# Substitutions in an antibody Fv against a HicA family toxin

The target is a bacterial HicA family toxin from a type II toxin-antitoxin system.

Target sequence (its residues carry no prefix): MTSVEKLFDRFLNCPSGLRYVEIERVLIYVGFQKILAKGSHVKFKHCNLKSDLIIPVHGNDCKSFYKIYVAKIVKKLMYEKSKK

Starting Fv (heavy chain H:, light chain L:, each numbered sequentially): VH: DVQLQESGPSLVKPSQTLSLTCSVTGDSKKLFIWSWIRKFPGNRLEYMGFVNYFDKSIYNPSLKSRISITRDTSKNQYYLDLNSVTTEDTATYYCANPVVGYWGQGTLVTVSA VL: DIVLTQSPATLSVTPGNSVSLSCRASQSVSENLHWYQQKSHESPRLLIKYASESASGIPSRFSGSGSGTDFTLSINSVETEDFGMYFCQQSITTPWTFGGGTKLEIK

In silico complex, binder last:
């Protein structure tokens, strides 16, 4: 019984414990769109971010550094909304 | 659980603006996307766009000069405005979050002179 | 836009038999392909999410498979309540798109 809401909680608490495809699901859930790209790098765009999010993917996963980095970006978006 | 309910006119004249409201009830604090989707006669579904948790909107490019999706968090509502409608905009309109799987019951809007 | 092509357009089946419905994407959607059922006068009902995961409360006779561009919804031992429209939908990039649908009808 995995819902994307439950996956989102795991993403916030322990992003390195997710596989890349799970990171992708969370990013779509919070409103990112994947830019169709070639090679080992994937790009995501979010209308509230000025810069694209770039994640190197090899094999079917990405390094934990990028999972943690992506989680920090999402947390920053949520924090800035909560200050308003 | 979250419930979505569309409201608005069932008949709109060509060239007018179609305006619909989606009322949201239940625990919606983990919803990041508030979408409008329409179903044309003949069973074709079209994703119209969304407003997100951060009050930014993304629209289907086919509609972007005519469409506005906004929300009012104090009323737990979000809205569709579609300008300059034609008979080709006749459809059943749904408010939805298809990633999570929540859909309203739908409201048929007919554009006719 | 990513085009989702569903086949067949109409599928006639006798209750109790099994069927497979196809959805092909014009570009890879990874696993971000979802299946909906829509019966007359009802809203779409999410059946399968992320290509192969059953949505809550969905009978086990519904299953999904595929990744990338080729996806299949399988219905094992079709029941009379299963007749209606079936749509695939991609959520990888905007605008999100739906397939044209497959009508499942009694033979």
């Amino acid at each position: 019984m995995t819902s994307v809401e439950k996956l989102f909680d795991r993403f916030l608490n322990c992003p390195s414990g997710l596989r890349y495809v799970e990171i992708e699901r969370v990013l779509i859930y919070v409103g990112f769109q994947k830019i169709l790209a070639k090679g080992s790098h994937v790009k995501f765009k979010h209308c509230n971010l000025k810069s694209d999010l770039i994640i190197p993917v090899h094999g079917n996963d990405c390094k934990s550094f990028y999972k943690i980095y992506v989680a920090k970006i999402v947390k920053k978006l949520m924090y800035e909304k909560s200050k308003k | 659980d979250v419930q979505l309910q569309e409201s608005g006119p069932s008949l709109v004249k060509p060239s007018q603006t179609l305006s619909l409201t989606c009322s949201v009830t239940g625990d919606s604090k983990k919803l990041f996307i508030w979408s409008w989707i329409r179903k044309f006669p003949g069973n074709r579904l079209e994703y119209m766009g969304f407003v997100n948790y951060f009050d930014k909107s993304i629209y289907n490019p086919s509609l972007k000069s005519r469409i506005s999706i906004t929300r009012d968090t104090s009323k737990n509502q979000y809205y569709l405005d579609l300008n300059s409608v034609t008979t080709e905009d006749t459809a059943t309109y749904y408010c939805a979050n298809p990633v999570v799987g929540y859909w309203g019951q739908g409201t048929l809007v007919t554009v006719s002179a | 836009d990513i085009v989702l092509t569903q086949s067949p357009a109409t599928l006639s089946v006798t209750p109790g038999n099994s069927v497979s419905l196809s959805c092909r994407a014009s570009q890879s959607v990874s696993e971000n392909l979802h299946w909906y059922q829509q019966k007359s006068h009802e809203s779409p009902r999410l059946l399968i999410k992320y290509a192969s995961e059953s949505a809550s409360g969905i009978p086990s006779r519904f299953s999904g498979s595929g990744s990338g561009t080729d996806f299949t919804l399988s219905i094992n031992s079709v029941e009379t309540e299963d007749f209606g429209m079936y749509f695939c939908q991609q959520s990888i990039t905007t605008p999100w798109t739906f397939g044209g649908g497959t009508k499942l009808e009694i033979k």

All structures and outcomes here are computed, and none has been measured in an experiment.

Round 1. Changing H:phenylalanine 54 to tryptophan in CDR-H2 gives a design predicted to bind better. Both rings lie against the target's His46, Asn48, Leu77, Met78 and Lys81, but tryptophan also hydrogen-bonds to the Leu77 backbone. Its indole NH, a donor that phenylalanine lacks, probably explains the gain. This design becomes the parent sequence.

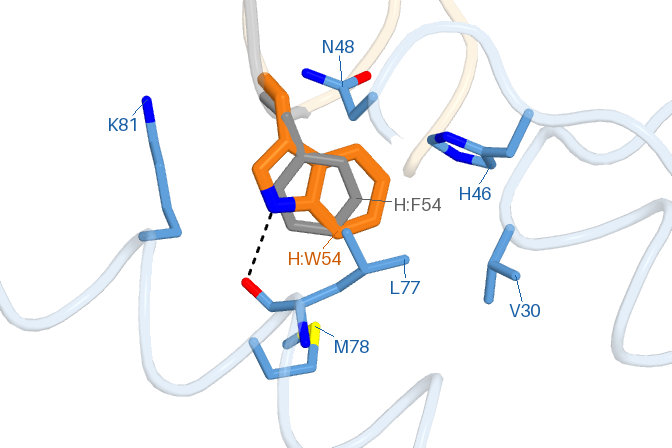
H:Phe54 to tryptophan beside Val30, His46, Asn48, Leu77, Met78 and Lys81, with the old side chain gray, the new one orange and target residues blue. Here and below, any dashes link polar atoms that lie close in one sampled model; the text counts only contacts that most of the models share.

Round 2. CDR-H3 takes H:valine 99 to isoleucine and H:valine 100 to leucine, and the pair is superior by the score. H:Ile99 leaves Tyr29 and only grazes Ile28, while H:Leu100 keeps Tyr29 but loses Thr2. Larger aliphatic groups may suit this hydrophobic patch, though the contacts do not explain the gain. Both substitutions are kept.

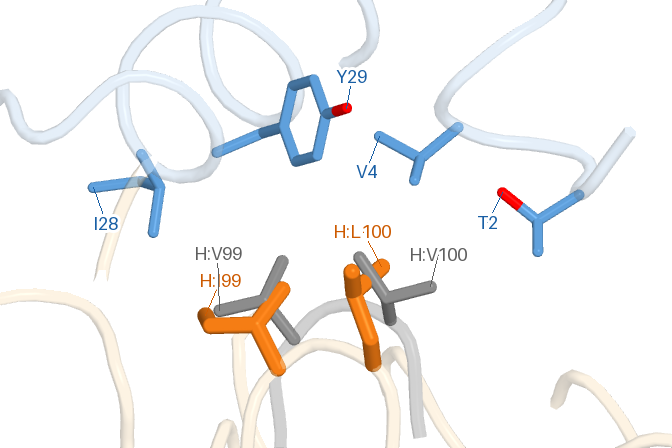
H:Val99 to isoleucine and H:Val100 to leucine, near Thr2, Val4, Ile28 and Tyr29.

Round 3. With H:isoleucine 99 to threonine and L:isoleucine 92 to threonine (CDR-L3), the design is predicted to bind worse. H:Thr99 has no lasting target contact. L:Thr92 retains the backbone hydrogen bond with Lys34 but no longer reaches Glu24. Lost nonpolar surface at either site could be responsible, and both isoleucines stay.

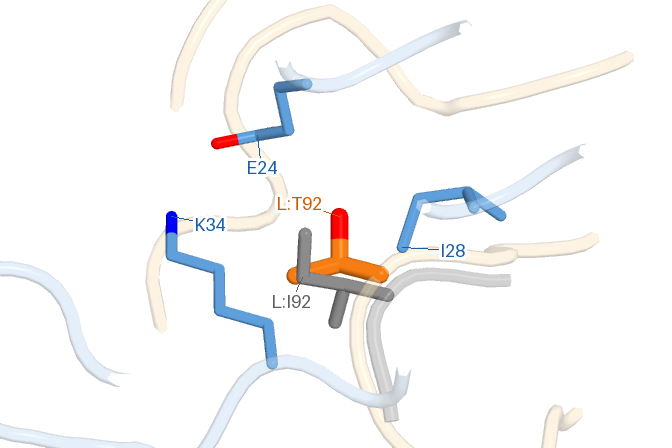
L:Ile92 to threonine, with Glu24, Ile28 and Lys34.

Round 4. Together, L:tyrosine 50 to serine and L:glutamate 53 to glutamine in CDR-L2, with L:threonine 93 to serine in CDR-L3, are inferior by the score. Arg25 loses both the ring resting against it and a salt bridge, and the hydrogen bond from L:Thr93 to the Lys34 backbone disappears. Stripping two partners from Arg25 is a plausible cause. The parent sequence stands.

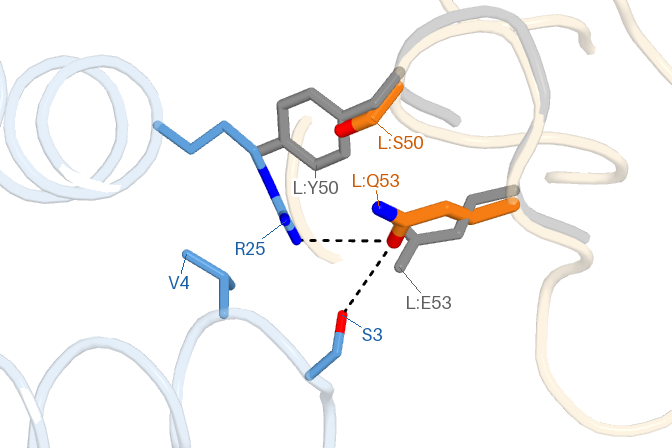
L:Tyr50 to serine and L:Glu53 to glutamine, around Ser3, Val4 and Arg25.

Round 5. Substituting L:glutamine 27 to arginine (CDR-L1) and L:serine 91 to tyrosine (CDR-L3) leaves predicted binding about the same. Tyrosine settles against Ile28, which serine hardly reached, but arginine gives up glutamine's contact with Leu36, and L:Ser30 loses its hydrogen bond to Glu24. Gains and losses may cancel. Neither substitution is kept.

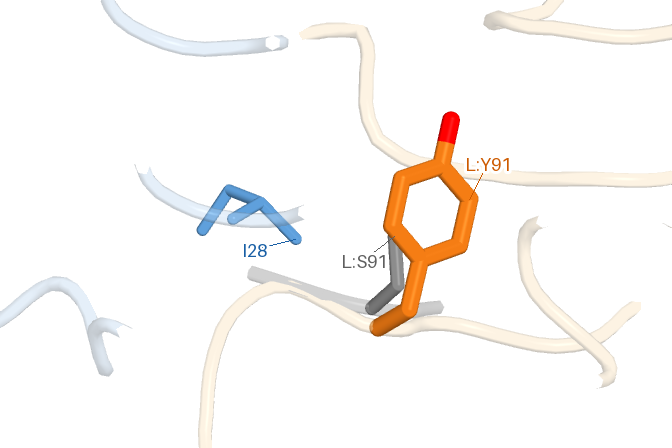
L:Ser91 to tyrosine beside Ile28.

Round 6. CDR-H1 receives H:lysine 30 to arginine and H:isoleucine 33 to leucine, alongside L:serine 91 to phenylalanine; the result is predicted to bind better. Arginine forms a salt bridge with Asp9, where the parent's lysine paired with Glu5, and preserves the backbone hydrogen bond to Tyr29. H:Leu33 closes on Gly31, and both L:Phe91 and H:Ile99 now meet Ile28. Fuller burial of that hydrophobic residue may help, but no single substitution can be credited. All three enter the parent sequence.

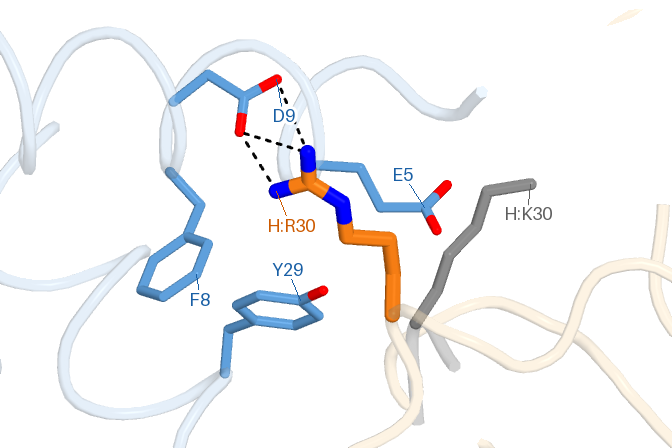
H:Lys30 to arginine, with Glu5, Phe8, Asp9 and Tyr29.

Round 7. H:isoleucine 58 to threonine (CDR-H2) plus H:leucine 100 to serine comes out level by the score. The smaller, polar side chains only brush Cys47 and Tyr29, against which their predecessors rested. Those contacts appear dispensable here, and the parent sequence is unchanged.

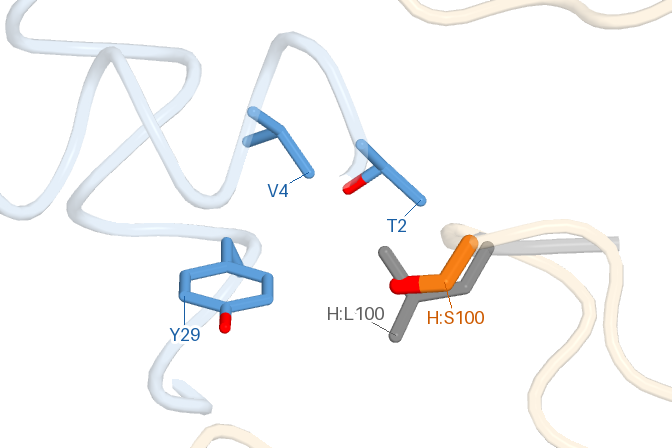
H:Leu100 to serine, near Thr2, Val4 and Tyr29.

Round 8. On its own, L:asparagine 32 to phenylalanine in CDR-L1 makes no clear difference to predicted binding. A hydrogen bond to Glu24 gives way to a ring lying across Glu24, Arg25 and Ile28, while L:Ser30 switches its hydrogen bond from Glu24 to Lys34. The exchange of polar for nonpolar contact looks even, and asparagine stays.

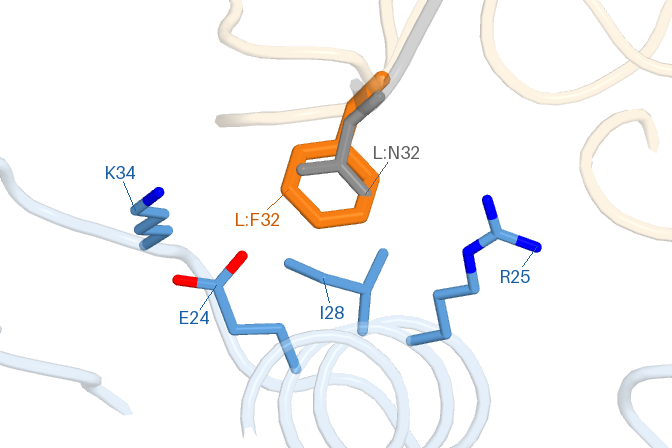
L:Asn32 to phenylalanine, with Glu24, Arg25, Ile28 and Lys34.

Round 9. Next come H:isoleucine 58 to methionine and H:leucine 100 to phenylalanine, which tie with the parent sequence by the score. Methionine still meets Cys47. Phenylalanine adds Thr2, Val4 and Glu5 to its Tyr29 contact, and H:Arg30 gains a salt bridge with Glu5, but H:Ile99 loses Ile28. More contacts need not mean a better design, and neither substitution is retained.

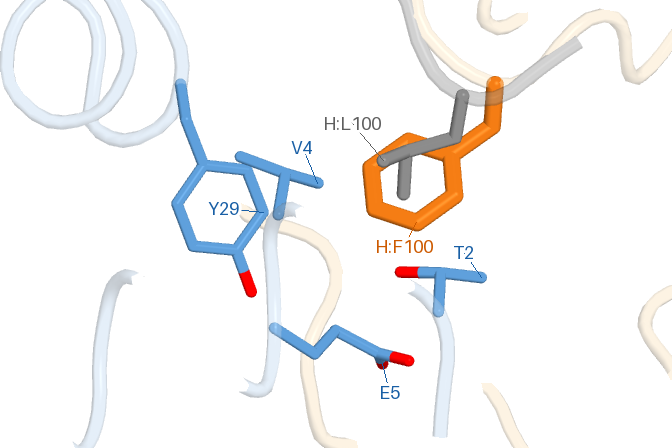
H:Leu100 to phenylalanine, beside Thr2, Val4, Glu5 and Tyr29.

Round 10. After L:tyrosine 50 to asparagine and L:phenylalanine 91 to isoleucine, the Fv is predicted to bind worse. Asparagine still touches Arg25, though with no aromatic face to offer its guanidinium group, and isoleucine scarcely reaches Ile28. Losing either ring could account for the decline, so the parent sequence keeps both.

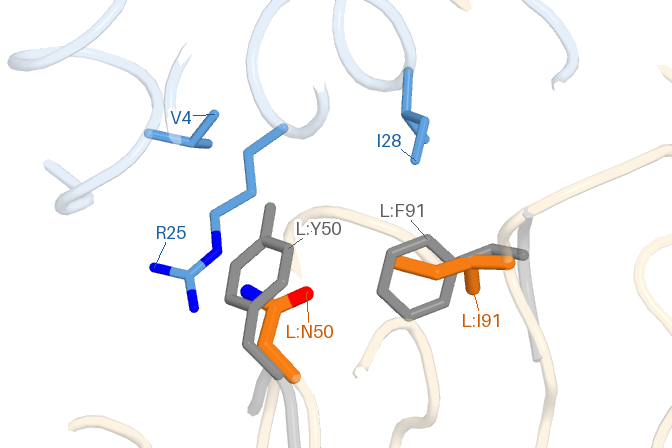
L:Tyr50 to asparagine and L:Phe91 to isoleucine, with Val4, Arg25 and Ile28.

Round 11. Combining H:tyrosine 53 to methionine (CDR-H2), L:isoleucine 92 to serine and L:threonine 94 to leucine (CDR-L3) leaves the score roughly unchanged. Methionine keeps Lys81 but not Met78, serine slips away from Lys34, and leucine touches Gln33 without threonine's hydrogen bonds. The salt bridge between H:Asp55 and Lys81 also goes. The contacts do not explain why so many losses are tolerated. Nothing is carried forward.

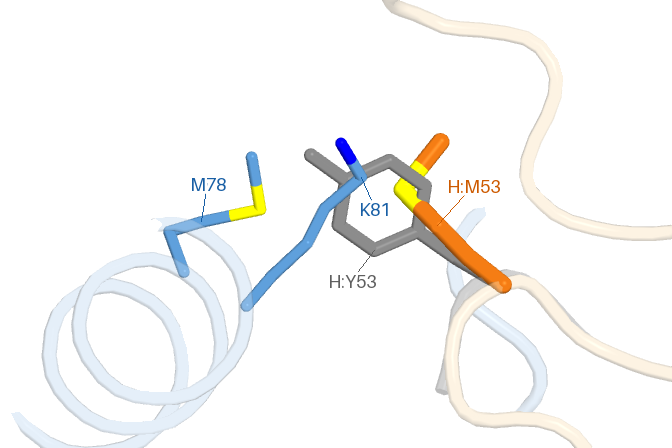
H:Tyr53 to methionine, next to Met78 and Lys81.

Round 12. The single substitution L:glutamate 31 to aspartate in CDR-L1 is inferior by the score. The salt bridge with Arg25 survives, but the shorter side chain puts its carboxylate near Glu24. Repulsion between these like charges is the likely cost, showing that even a conservative substitution can matter. Glutamate remains.

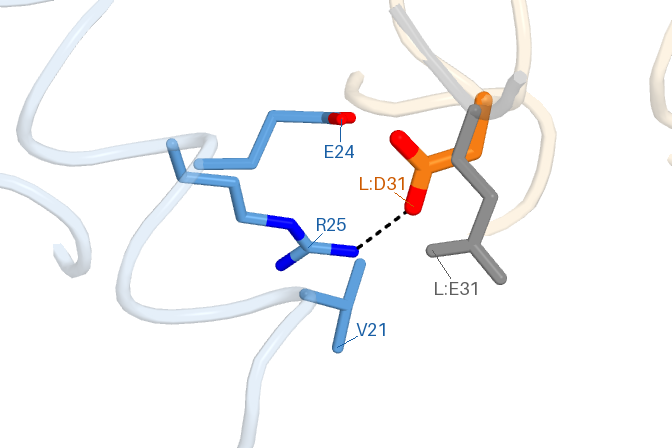
L:Glu31 to aspartate, near Val21, Glu24 and Arg25.

Round 13. A design with H:leucine 33 to tryptophan, H:tyrosine 53 to phenylalanine and L:threonine 94 to isoleucine is predicted to bind worse. Tryptophan trades contact with Gly31 for a hydrogen bond to the Tyr29 backbone, and H:Ile99 loses Ile28. Phenylalanine holds Met78 and Lys81, while isoleucine drops the side-chain hydrogen bond to Gln33. Since round 11 tolerates nonpolar residues at H:53 and L:94, the bulky tryptophan is a reasonable suspect. All three are discarded.

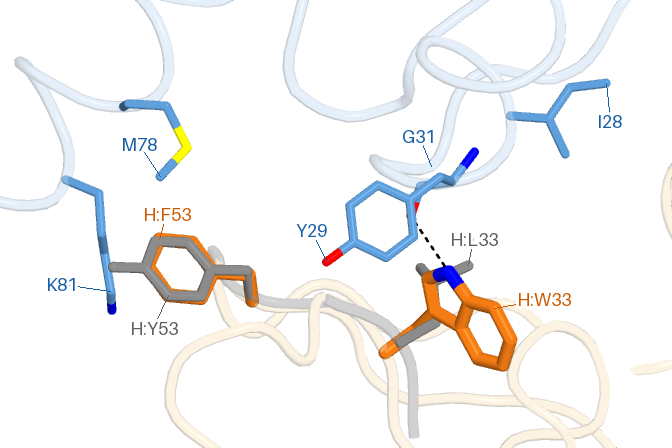
H:Leu33 to tryptophan and H:Tyr53 to phenylalanine, with Ile28, Tyr29, Gly31, Met78 and Lys81.

Round 14. H:leucine 33 to asparagine, H:tryptophan 54 to arginine and L:threonine 94 to arginine yield a design inferior by the score. H:Arg54 retains only Asn48 of tryptophan's partners, and neighboring H:Tyr53 and H:Asp55 both let go of Lys81. H:Asn33 makes only glancing contacts, while L:Arg94 adds a hydrogen bond to the Gly31 backbone. A positive charge probably fits poorly beside Leu77, Met78 and Lys81, although its effect is not isolated. The parent sequence holds.

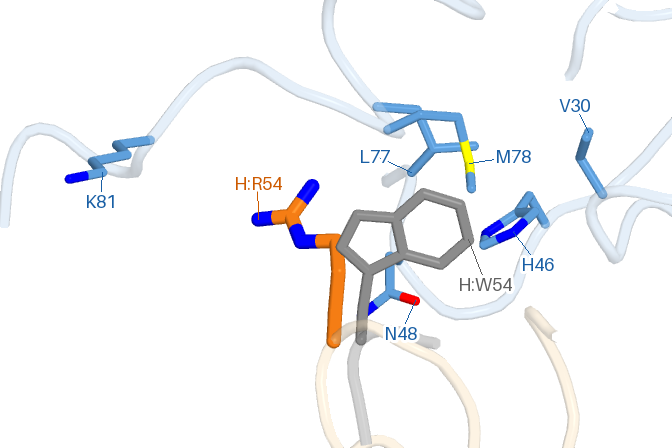
H:Trp54 to arginine, among Val30, His46, Asn48, Leu77, Met78 and Lys81.

Round 15. With H:tyrosine 53 to alanine and L:isoleucine 92 to valine, predicted binding hardly moves. Valine preserves the Lys34 contacts, and alanine keeps Lys81 but loses Met78. Lys81 parts from H:Asp55 but also from the like-charged framework residue H:Arg71, which may compensate. Neither substitution is adopted.

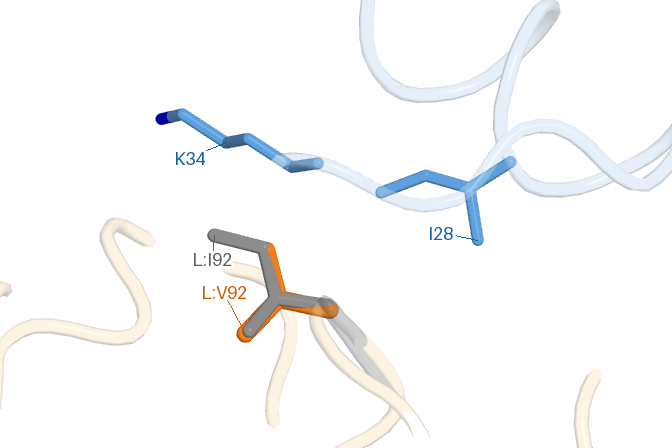
L:Ile92 to valine, beside Ile28 and Lys34.

Round 16. H:isoleucine 58 to leucine, L:asparagine 32 to phenylalanine and L:tryptophan 96 to tyrosine (CDR-L3) are together superior by the score. L:Phe32 again replaces a hydrogen bond with contact across Glu24, Arg25 and Ile28. H:Leu58 stays on Cys47, now joined by H:Phe50, and H:Ile99 gains Tyr29. Neither residue at L:96 steadily touches the target. Because L:Phe32 alone is neutral in round 8, the gain seems to need at least one of the other substitutions. All three are kept.

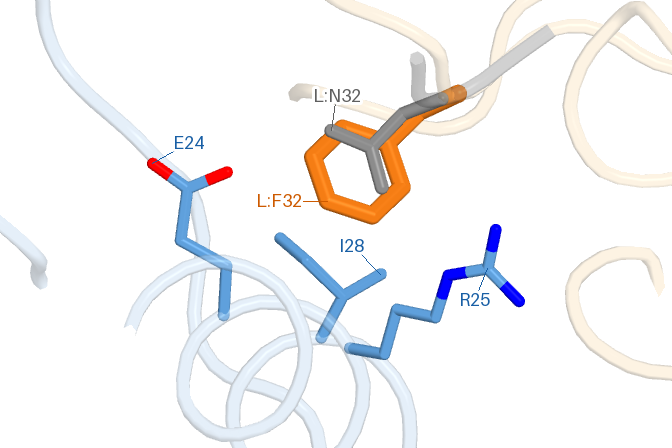
L:Asn32 to phenylalanine, against Glu24, Arg25 and Ile28.

The round 16 design is the best overall, carrying the substitutions of rounds 1, 2, 6 and 16. It is predicted to bind far better than the starting Fv, and its modelled interface is confident.

Final sequence: VH: DVQLQESGPSLVKPSQTLSLTCSVTGDSKRLFLWSWIRKFPGNRLEYMGFVNYWDKSLYNPSLKSRISITRDTSKNQYYLDLNSVTTEDTATYYCANPILGYWGQGTLVTVSA VL: DIVLTQSPATLSVTPGNSVSLSCRASQSVSEFLHWYQQKSHESPRLLIKYASESASGIPSRFSGSGSGTDFTLSINSVETEDFGMYFCQQFITTPYTFGGGTKLEIK

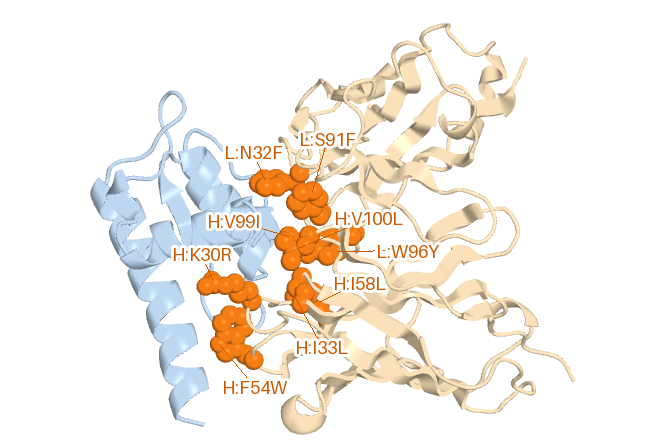
The final complex, with the target pale blue, the binder pale orange and side chains that differ from the start as orange spheres.

Against this target, the predictions favor tryptophan at H:54, covering Leu77, Met78 and Lys81 while donating a backbone hydrogen bond. They also favor hydrophobic cover for the helix bearing Ile28 and Tyr29, supplied by H:Phe32, H:Ile99, L:Phe32 and L:Phe91. Arg25 appears to want an aromatic ring at L:50 and glutamates at L:31 and L:53. H:Arg30 answers the acidic Asp9, and L:92 and L:94 make backbone hydrogen bonds to the strand holding Gln33 and Lys34. Positions H:53, H:58 and H:100 tolerate varied side chains.

The clearest thing to avoid is aspartate at L:31, close to Glu24. With less certainty, because these substitutions come in groups, the predictions also disfavor arginine at H:54, tryptophan or asparagine at H:33, threonine at H:99 and removal of the rings at L:50 and L:91.